# Designing a minibinder against a Micromonospora SCP-2 protein

A surface that mixes charged and oily groups poses a chemical problem: covering the oily groups releases water favorably, but covering a charge is costly unless it finds a partner. The site on this SCP-2 sterol transfer family protein from Micromonospora was such a surface, with arginines scattered among nonpolar side chains.

Target sequence: MADPIAEFFTALTLRHDTAVRKITGTIRCDLVADGRIEYWFVDIKDGDMDVSREKRDADCLIRADKTLFRRFVTGEGNAMVAWLGYRIYIAGRTDLFRAFERLFPGPVGARDPRNLAGGPGSLAR

Starting binder, a helical minibinder of 63 residues: SEDEEEDEEEFRALKPIYEVYAREAREKGLSGLALIMEVQRRLFKDFAVRMMDFLLLLGYIAQ

No experiment stands behind these structures or binding outcomes; all are computed predictions. Each candidate was made from, and compared with, the best binder so far, called the working design.

## 1. R50L

The binder's loop residue Arg50 formed a salt bridge with target Glu101, lay against Arg102 and hydrogen-bonded to the Phe104 backbone. The R50L variant showed reduced predicted binding. It had no reliable bound position, perhaps because leucine gave up those polar interactions without offering anything in return.

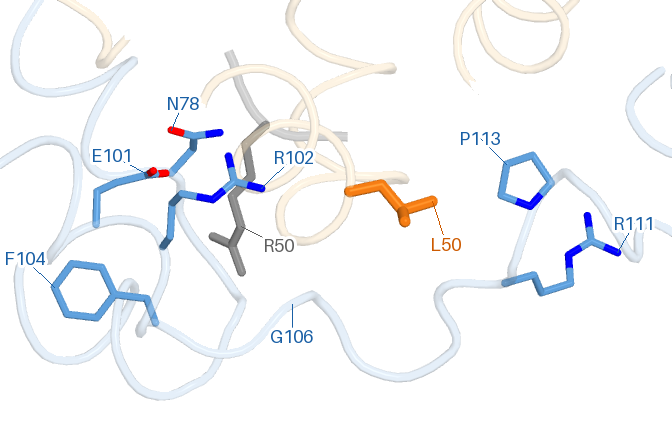
R50L is overlaid on the earlier pose near Glu101, Arg102 and Phe104, with the old side chain gray, the new one orange and target residues blue. Each close-up shows one of several predicted models, with close polar atoms joined by dashes; the text goes by what most predictions agree on, which may be fewer bonds.

## 2. I17G

Ile17, in the binder's first helix, rested against target Leu116 and Leu123. Swapping in I17G left a weaker predicted binder, with no dependable placement. Glycine probably both removed a hydrophobic contact and loosened the helix.

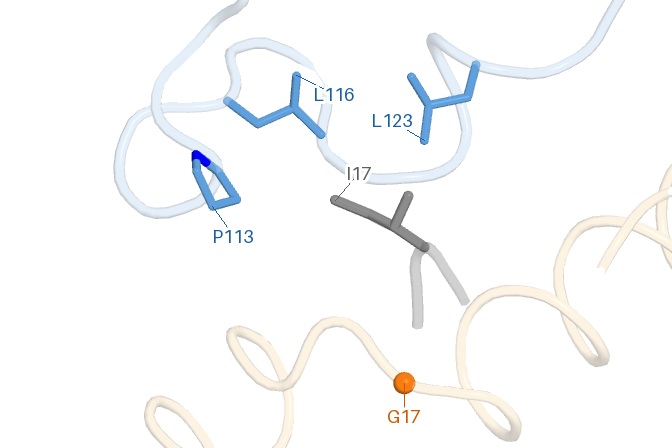
I17G is overlaid on the earlier pose near target Pro113, Leu116 and Leu123.

## 3. A13F/F47V

Binder Ala13, in the first helix, touched target Pro113 and Arg114, while Phe47, in the second, nestled among target Arg111, Pro113, Leu116 and Leu123. This candidate was predicted to bind more weakly than the working design. Its contacts were uncertain; crowding at position 13 or a cavity at 47 could have been responsible.

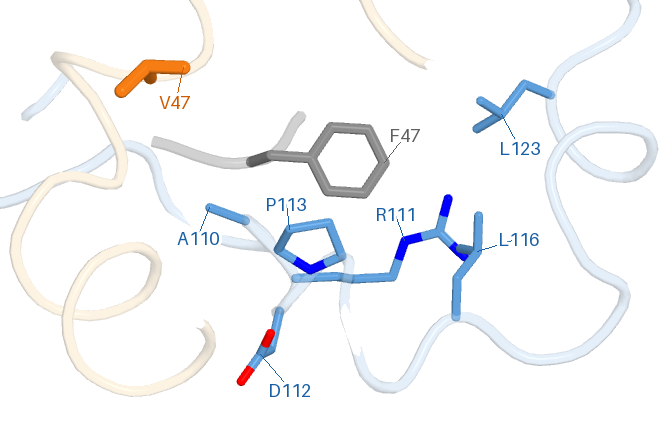
F47V is overlaid on the earlier pose near target Arg111, Pro113, Leu116 and Leu123.

## 4. E9L/R42L

Glu9 of the binder's first helix lay against target Arg114, and Arg42 of its second grazed target Leu123. The binder bearing E9L/R42L was expected to stick less well than the working design. No trustworthy pose emerged. Leucines may have suited these probably exposed positions poorly, though neither mutation was isolated.

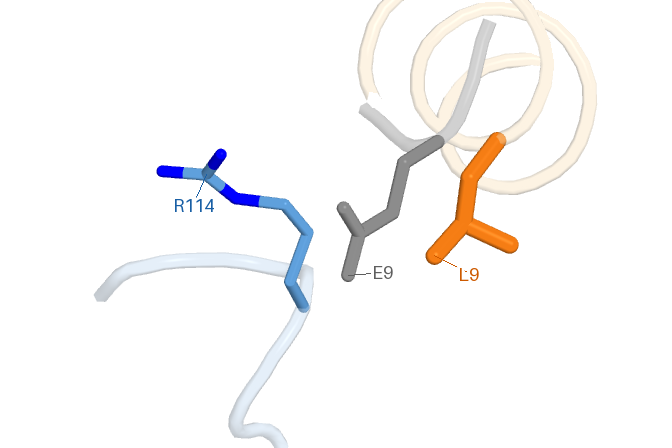
E9L is overlaid on the earlier pose near target Arg114.

## 5. I17L/K45I

Binder Ile17 met target Leu116 and Leu123, whereas Lys45, in the second helix, only brushed target Pro107 and Ala110. Carrying I17L/K45I, the binder was impaired in modelled binding and could not be placed reliably. Leucine branches differently from isoleucine and may have fitted less well, but K45I could also explain the loss.

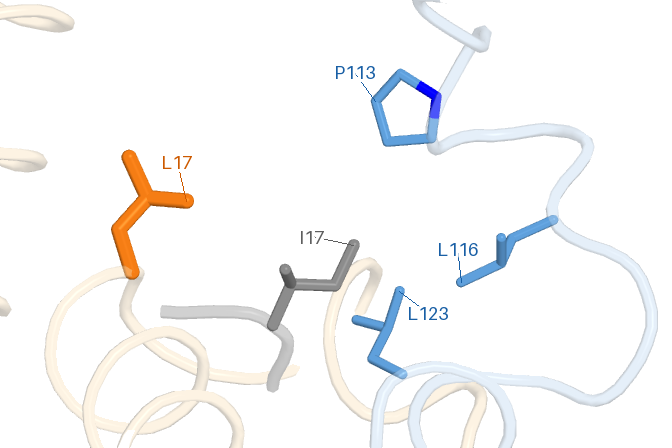
I17L is overlaid on the earlier pose near target Pro113, Leu116 and Leu123.

## 6. P16L/F47A

Pro16, in the binder's first helix, touched target Pro120, and binder Phe47 covered the patch around target Pro113 and Leu116. P16L/F47A weakened predicted affinity, leaving the bound arrangement unclear. Loss of the aromatic ring was a plausible cause, inseparable here from loss of the proline.

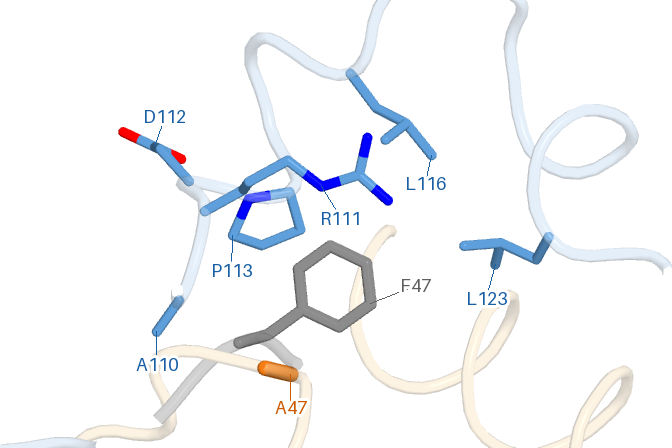
F47A is overlaid on the earlier pose near target Arg111, Pro113, Leu116 and Leu123.

## 7. E9R/A13P

Binder Glu9 and Ala13 both contacted target Arg114, with Ala13 also reaching Pro113. The E9R/A13P variant showed reduced computed binding and no convincing pose. The new arginine may have repelled Arg114, or proline may have disrupted the first helix.

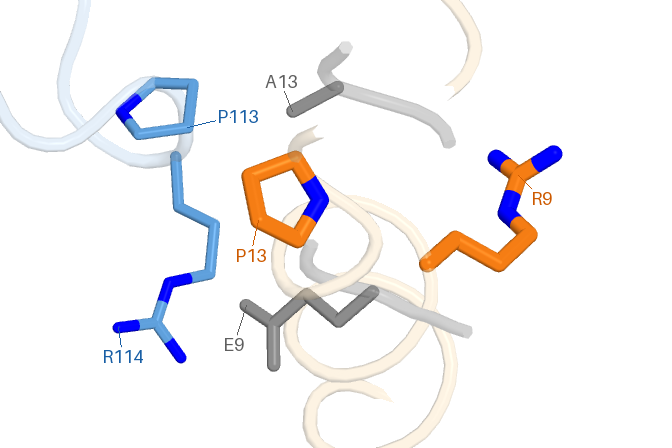
E9R/A13P is overlaid on the earlier pose near target Pro113 and Arg114.

## 8. F47E

This mutation changed only binder Phe47, whose neighbors were target Arg111, Pro113, Leu116 and Leu123. Swapping in F47E gave a weaker binder in the prediction. Its contacts could not be assigned, but burying a carboxylate against proline and leucines was probably costly, even with an arginine nearby.

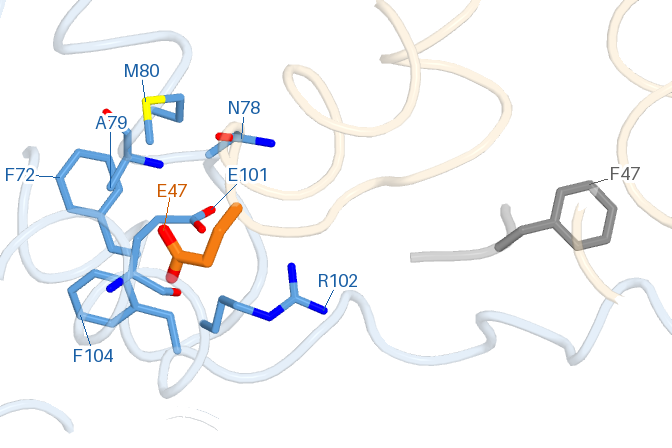
F47E is overlaid on the earlier pose, with target Asn78, Met80, Glu101 and Phe104 drawn.

## 9. D46N/M51S

Asp46, in the binder's second helix, hydrogen-bonded backbone to backbone with target Arg111, while Met51, in its third, lay against target Met80 and Leu84. This candidate was computed to bind more weakly than the working design, and its placement was uncertain. Serine would cover less nonpolar surface than methionine, although either mutation could have been responsible.

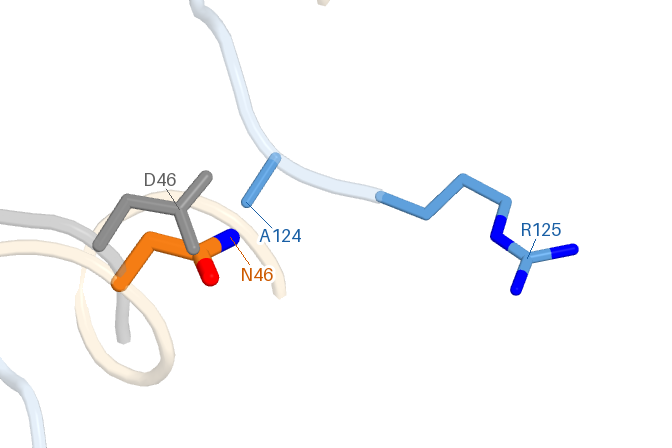
D46N is shown with target Ala124 and Arg125.

## 10. K45G/F47L

Binder Lys45 skimmed target Pro107 and Ala110, and binder Phe47 occupied the patch around target Pro113. The binder bearing K45G/F47L was predicted to stick worse than the working design. It lacked a credible pose. Leucine may have been a poor substitute for the flat ring, or glycine may have destabilized the helix.

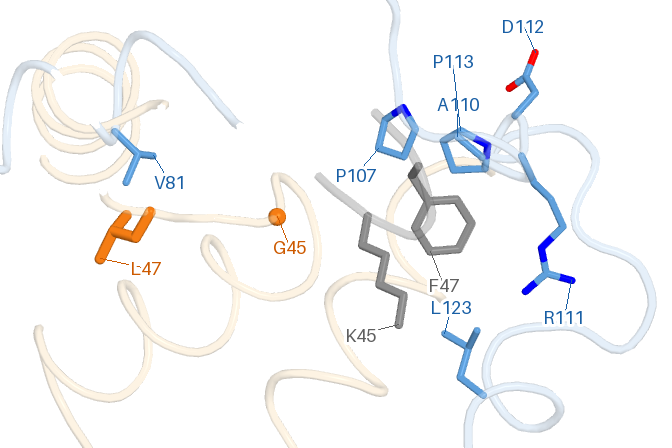
K45G/F47L is overlaid on the earlier pose near target Pro107, Ala110, Pro113 and Leu123.

## 11. E9D/D46F

Binder Glu9 leaned on target Arg114, and binder Asp46 bonded to the backbone of target Arg111. With E9D/D46F, predicted binding was impaired relative to the working design. No reliable contacts were available to distinguish the effect of the shorter acid from that of the bulky ring.

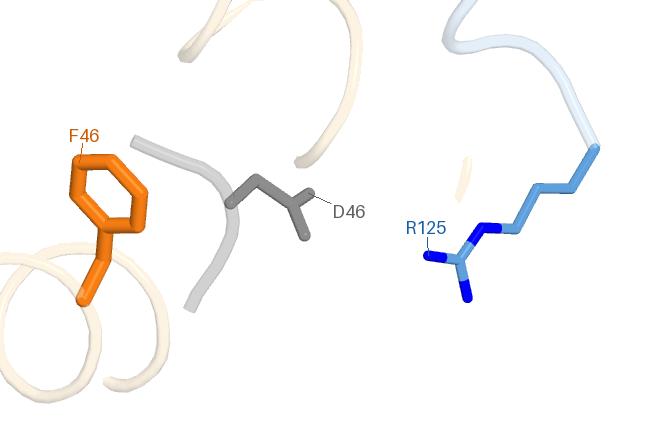
D46F is overlaid on the earlier pose, with target Arg125 drawn.

## 12. M37L

Met37, in the binder's second helix, touched target Val81. M37L left predicted affinity about as it was. Leu37 made no consistent target contact, suggesting that the Val81 contact contributed little. The starting sequence remained the working design.

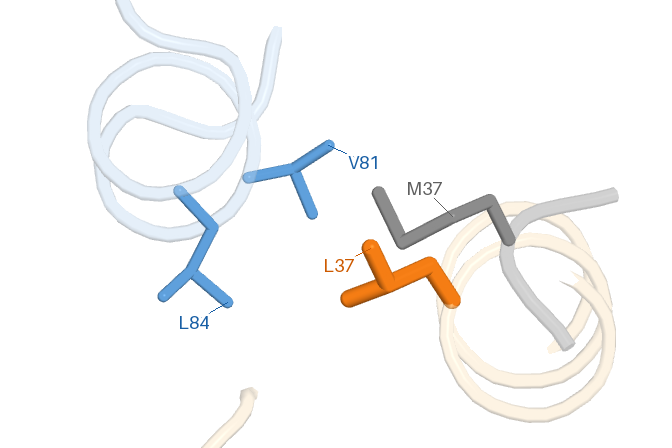
M37L is shown with target Val81 and Leu84.

## 13. R50P

Proline replaced binder Arg50, the loop residue that engaged target Glu101, Arg102 and the Phe104 backbone. The R50P variant showed greatly improved predicted binding and became the working design.

Pro50 rested against target Glu101. Elsewhere, salt bridges appeared from binder Glu2, Glu6 and Asp7 to target Lys22, Arg21 and Arg98, respectively, while binder Met51 lost contact with target Leu84. Since leucine here had been unfavorable, simply removing arginine could not explain the gain. More likely, proline's ring restricted the loop to a shape that presented the helices well, outweighing the lost polar bonds.

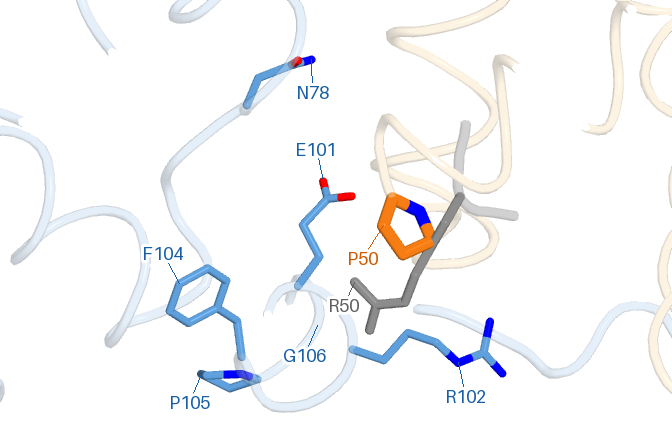
R50P is shown with target Glu101, Arg102 and Phe104.

## 14. M51Y/F54H

In the binder's third helix, Met51 now sat among target Ala79, Met80, Trp83 and Phe97, its backbone hydrogen-bonded to Glu101, and Phe54 touched target Met80. Swapping in M51Y/F54H left a far weaker predicted binder, without a dependable pose. Rigid tyrosine may not have fitted where flexible methionine did, or histidine may have been too polar for this oily region.

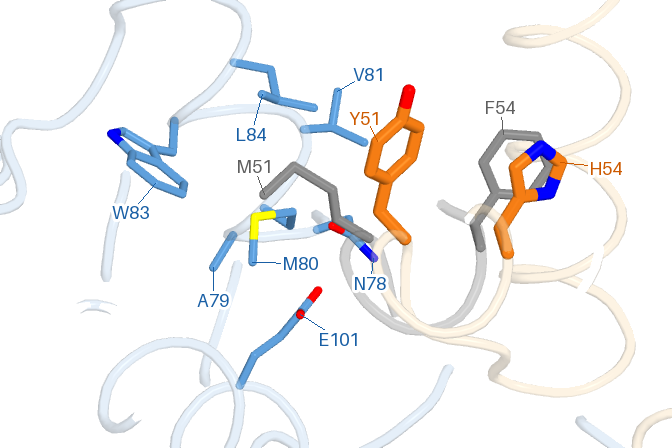
M51Y/F54H is shown with target Ala79, Met80, Trp83 and Glu101.

## 15. D46N

Binder Asp46 still shared its backbone hydrogen bond with target Arg111. The D46N candidate was predicted to bind far more weakly than the working design, and its position on the target was unresolved. The contacts did not explain this, since asparagine offers the same backbone. The negative charge may have mattered near an arginine-rich surface.

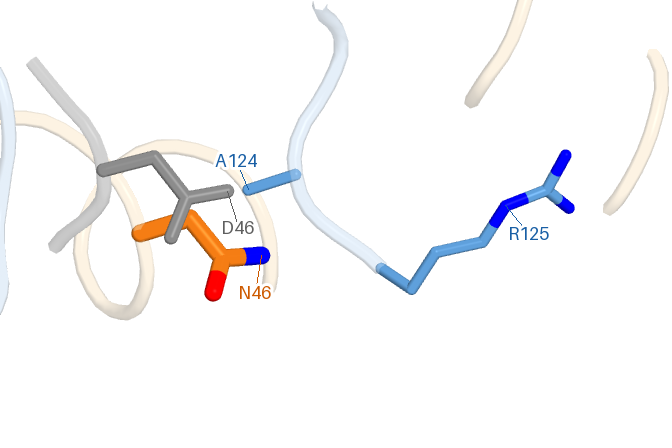
D46N is shown with target Ala124 and Arg125.

## 16. E10Y/V20Y

In the binder's first helix, Glu10 formed a salt bridge with target Arg102, and Val20 touched target Pro120. The binder bearing E10Y/V20Y was predicted to stick better than the working design, and replaced it.

Tyr10 lay against target Pro113, while Tyr20 met target Leu123 and Ala124 and hydrogen-bonded to the Ala124 backbone. Binder Met37 lost its contact with target Val81. Tyrosine offers a broad ring and a polar hydroxyl, and the new interactions probably outweighed the lost salt bridge, though neither mutation could be credited alone.

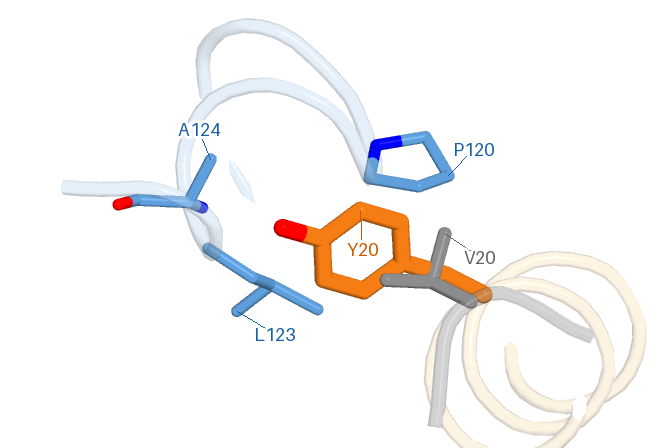
V20Y is shown with target Pro120, Leu123 and Ala124.

## 17. F44K/A48G

Phe44, in the binder's second helix, covered target Gly77, Asn78 and Pro107, and Ala48, in the following loop, grazed target Gly106, Pro107 and Ala110. Carrying F44K/A48G, the binder was essentially unchanged in modelled binding, and the pair was not kept. Lys44 only brushed the ring's former partners, and Gly48 lightly touched Pro107 and Ala110. Close packing here therefore seemed dispensable, unless the mutations offset each other.

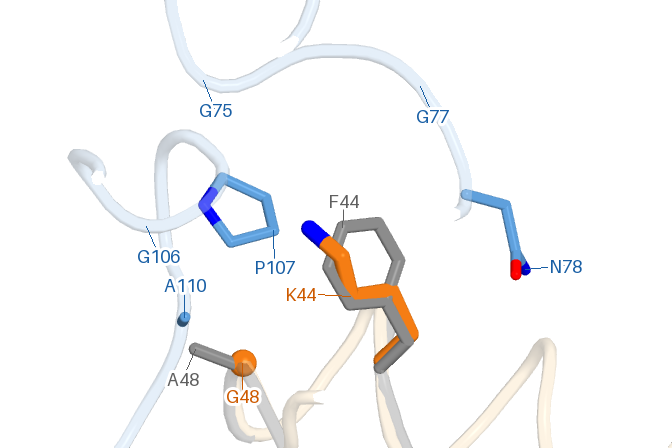
F44K/A48G is shown with target Gly77, Asn78, Pro107 and Ala110.

## 18. E24Q

Glu24, in the binder's first helix, had no persistent target contact. E24Q left expected affinity roughly unchanged and was not adopted. Gln24 likewise found no partner, so the charge here probably mattered little.

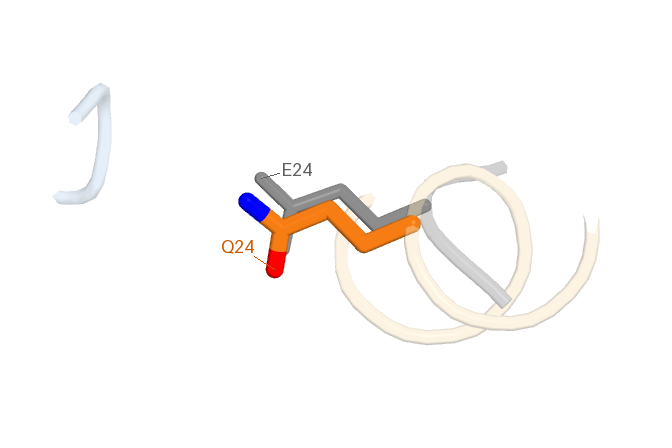
E24Q is shown with no target residue close enough to draw.

## What the predictions favored

The best design was E10Y/V20Y/R50P, predicted to bind far better than the start through a confidently modelled interface.

Final sequence: SEDEEEDEEYFRALKPIYEYYAREAREKGLSGLALIMEVQRRLFKDFAVPMMDFLLLLGYIAQ

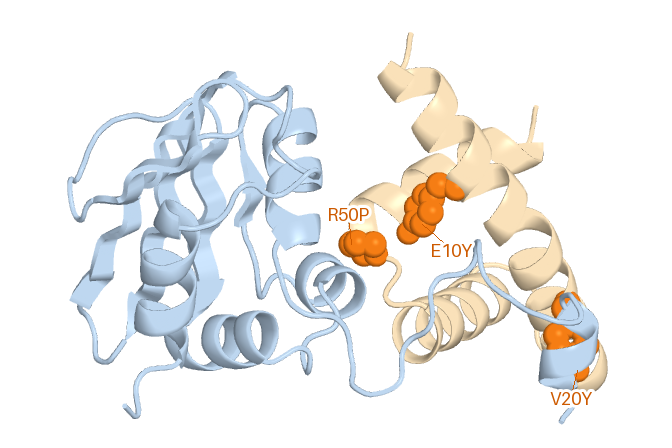
The final complex is shown with the target pale blue, the binder pale orange and the E10Y/V20Y/R50P side chains as orange spheres.

The predictions favored nonpolar cover for the target's Pro113, Leu116 and Leu123, supplied by binder Phe47 and Ile17 and extended by the pair Tyr10 and Tyr20. Binder Met51 and Phe54 covered another oily region, around target Met80. Between these regions, proline at binder position 50 gave the largest predicted gain, probably by shaping the loop.

Acidic side chains suited the target's positive charges. In the final model, binder Glu2 and Asp3 paired with target Lys22, Glu6 with Arg21, Asp7 with Arg98, and Asp53 with Arg98 and Arg102. Aspartate was also strongly preferred to asparagine at binder position 46, whereas positions 24, 37, 44 and 48 tolerated the mutations tried.

The predictions argued against glycine at binder position 17, glutamate at 47 and leucine at 50. Less directly, paired mutations cautioned against shrinking Phe47, replacing Glu9 or Ala13, or making Met51 and Phe54 more polar. Overall, they favored well-fitted hydrophobic side chains, a constrained loop and acids within reach of the target's basic residues.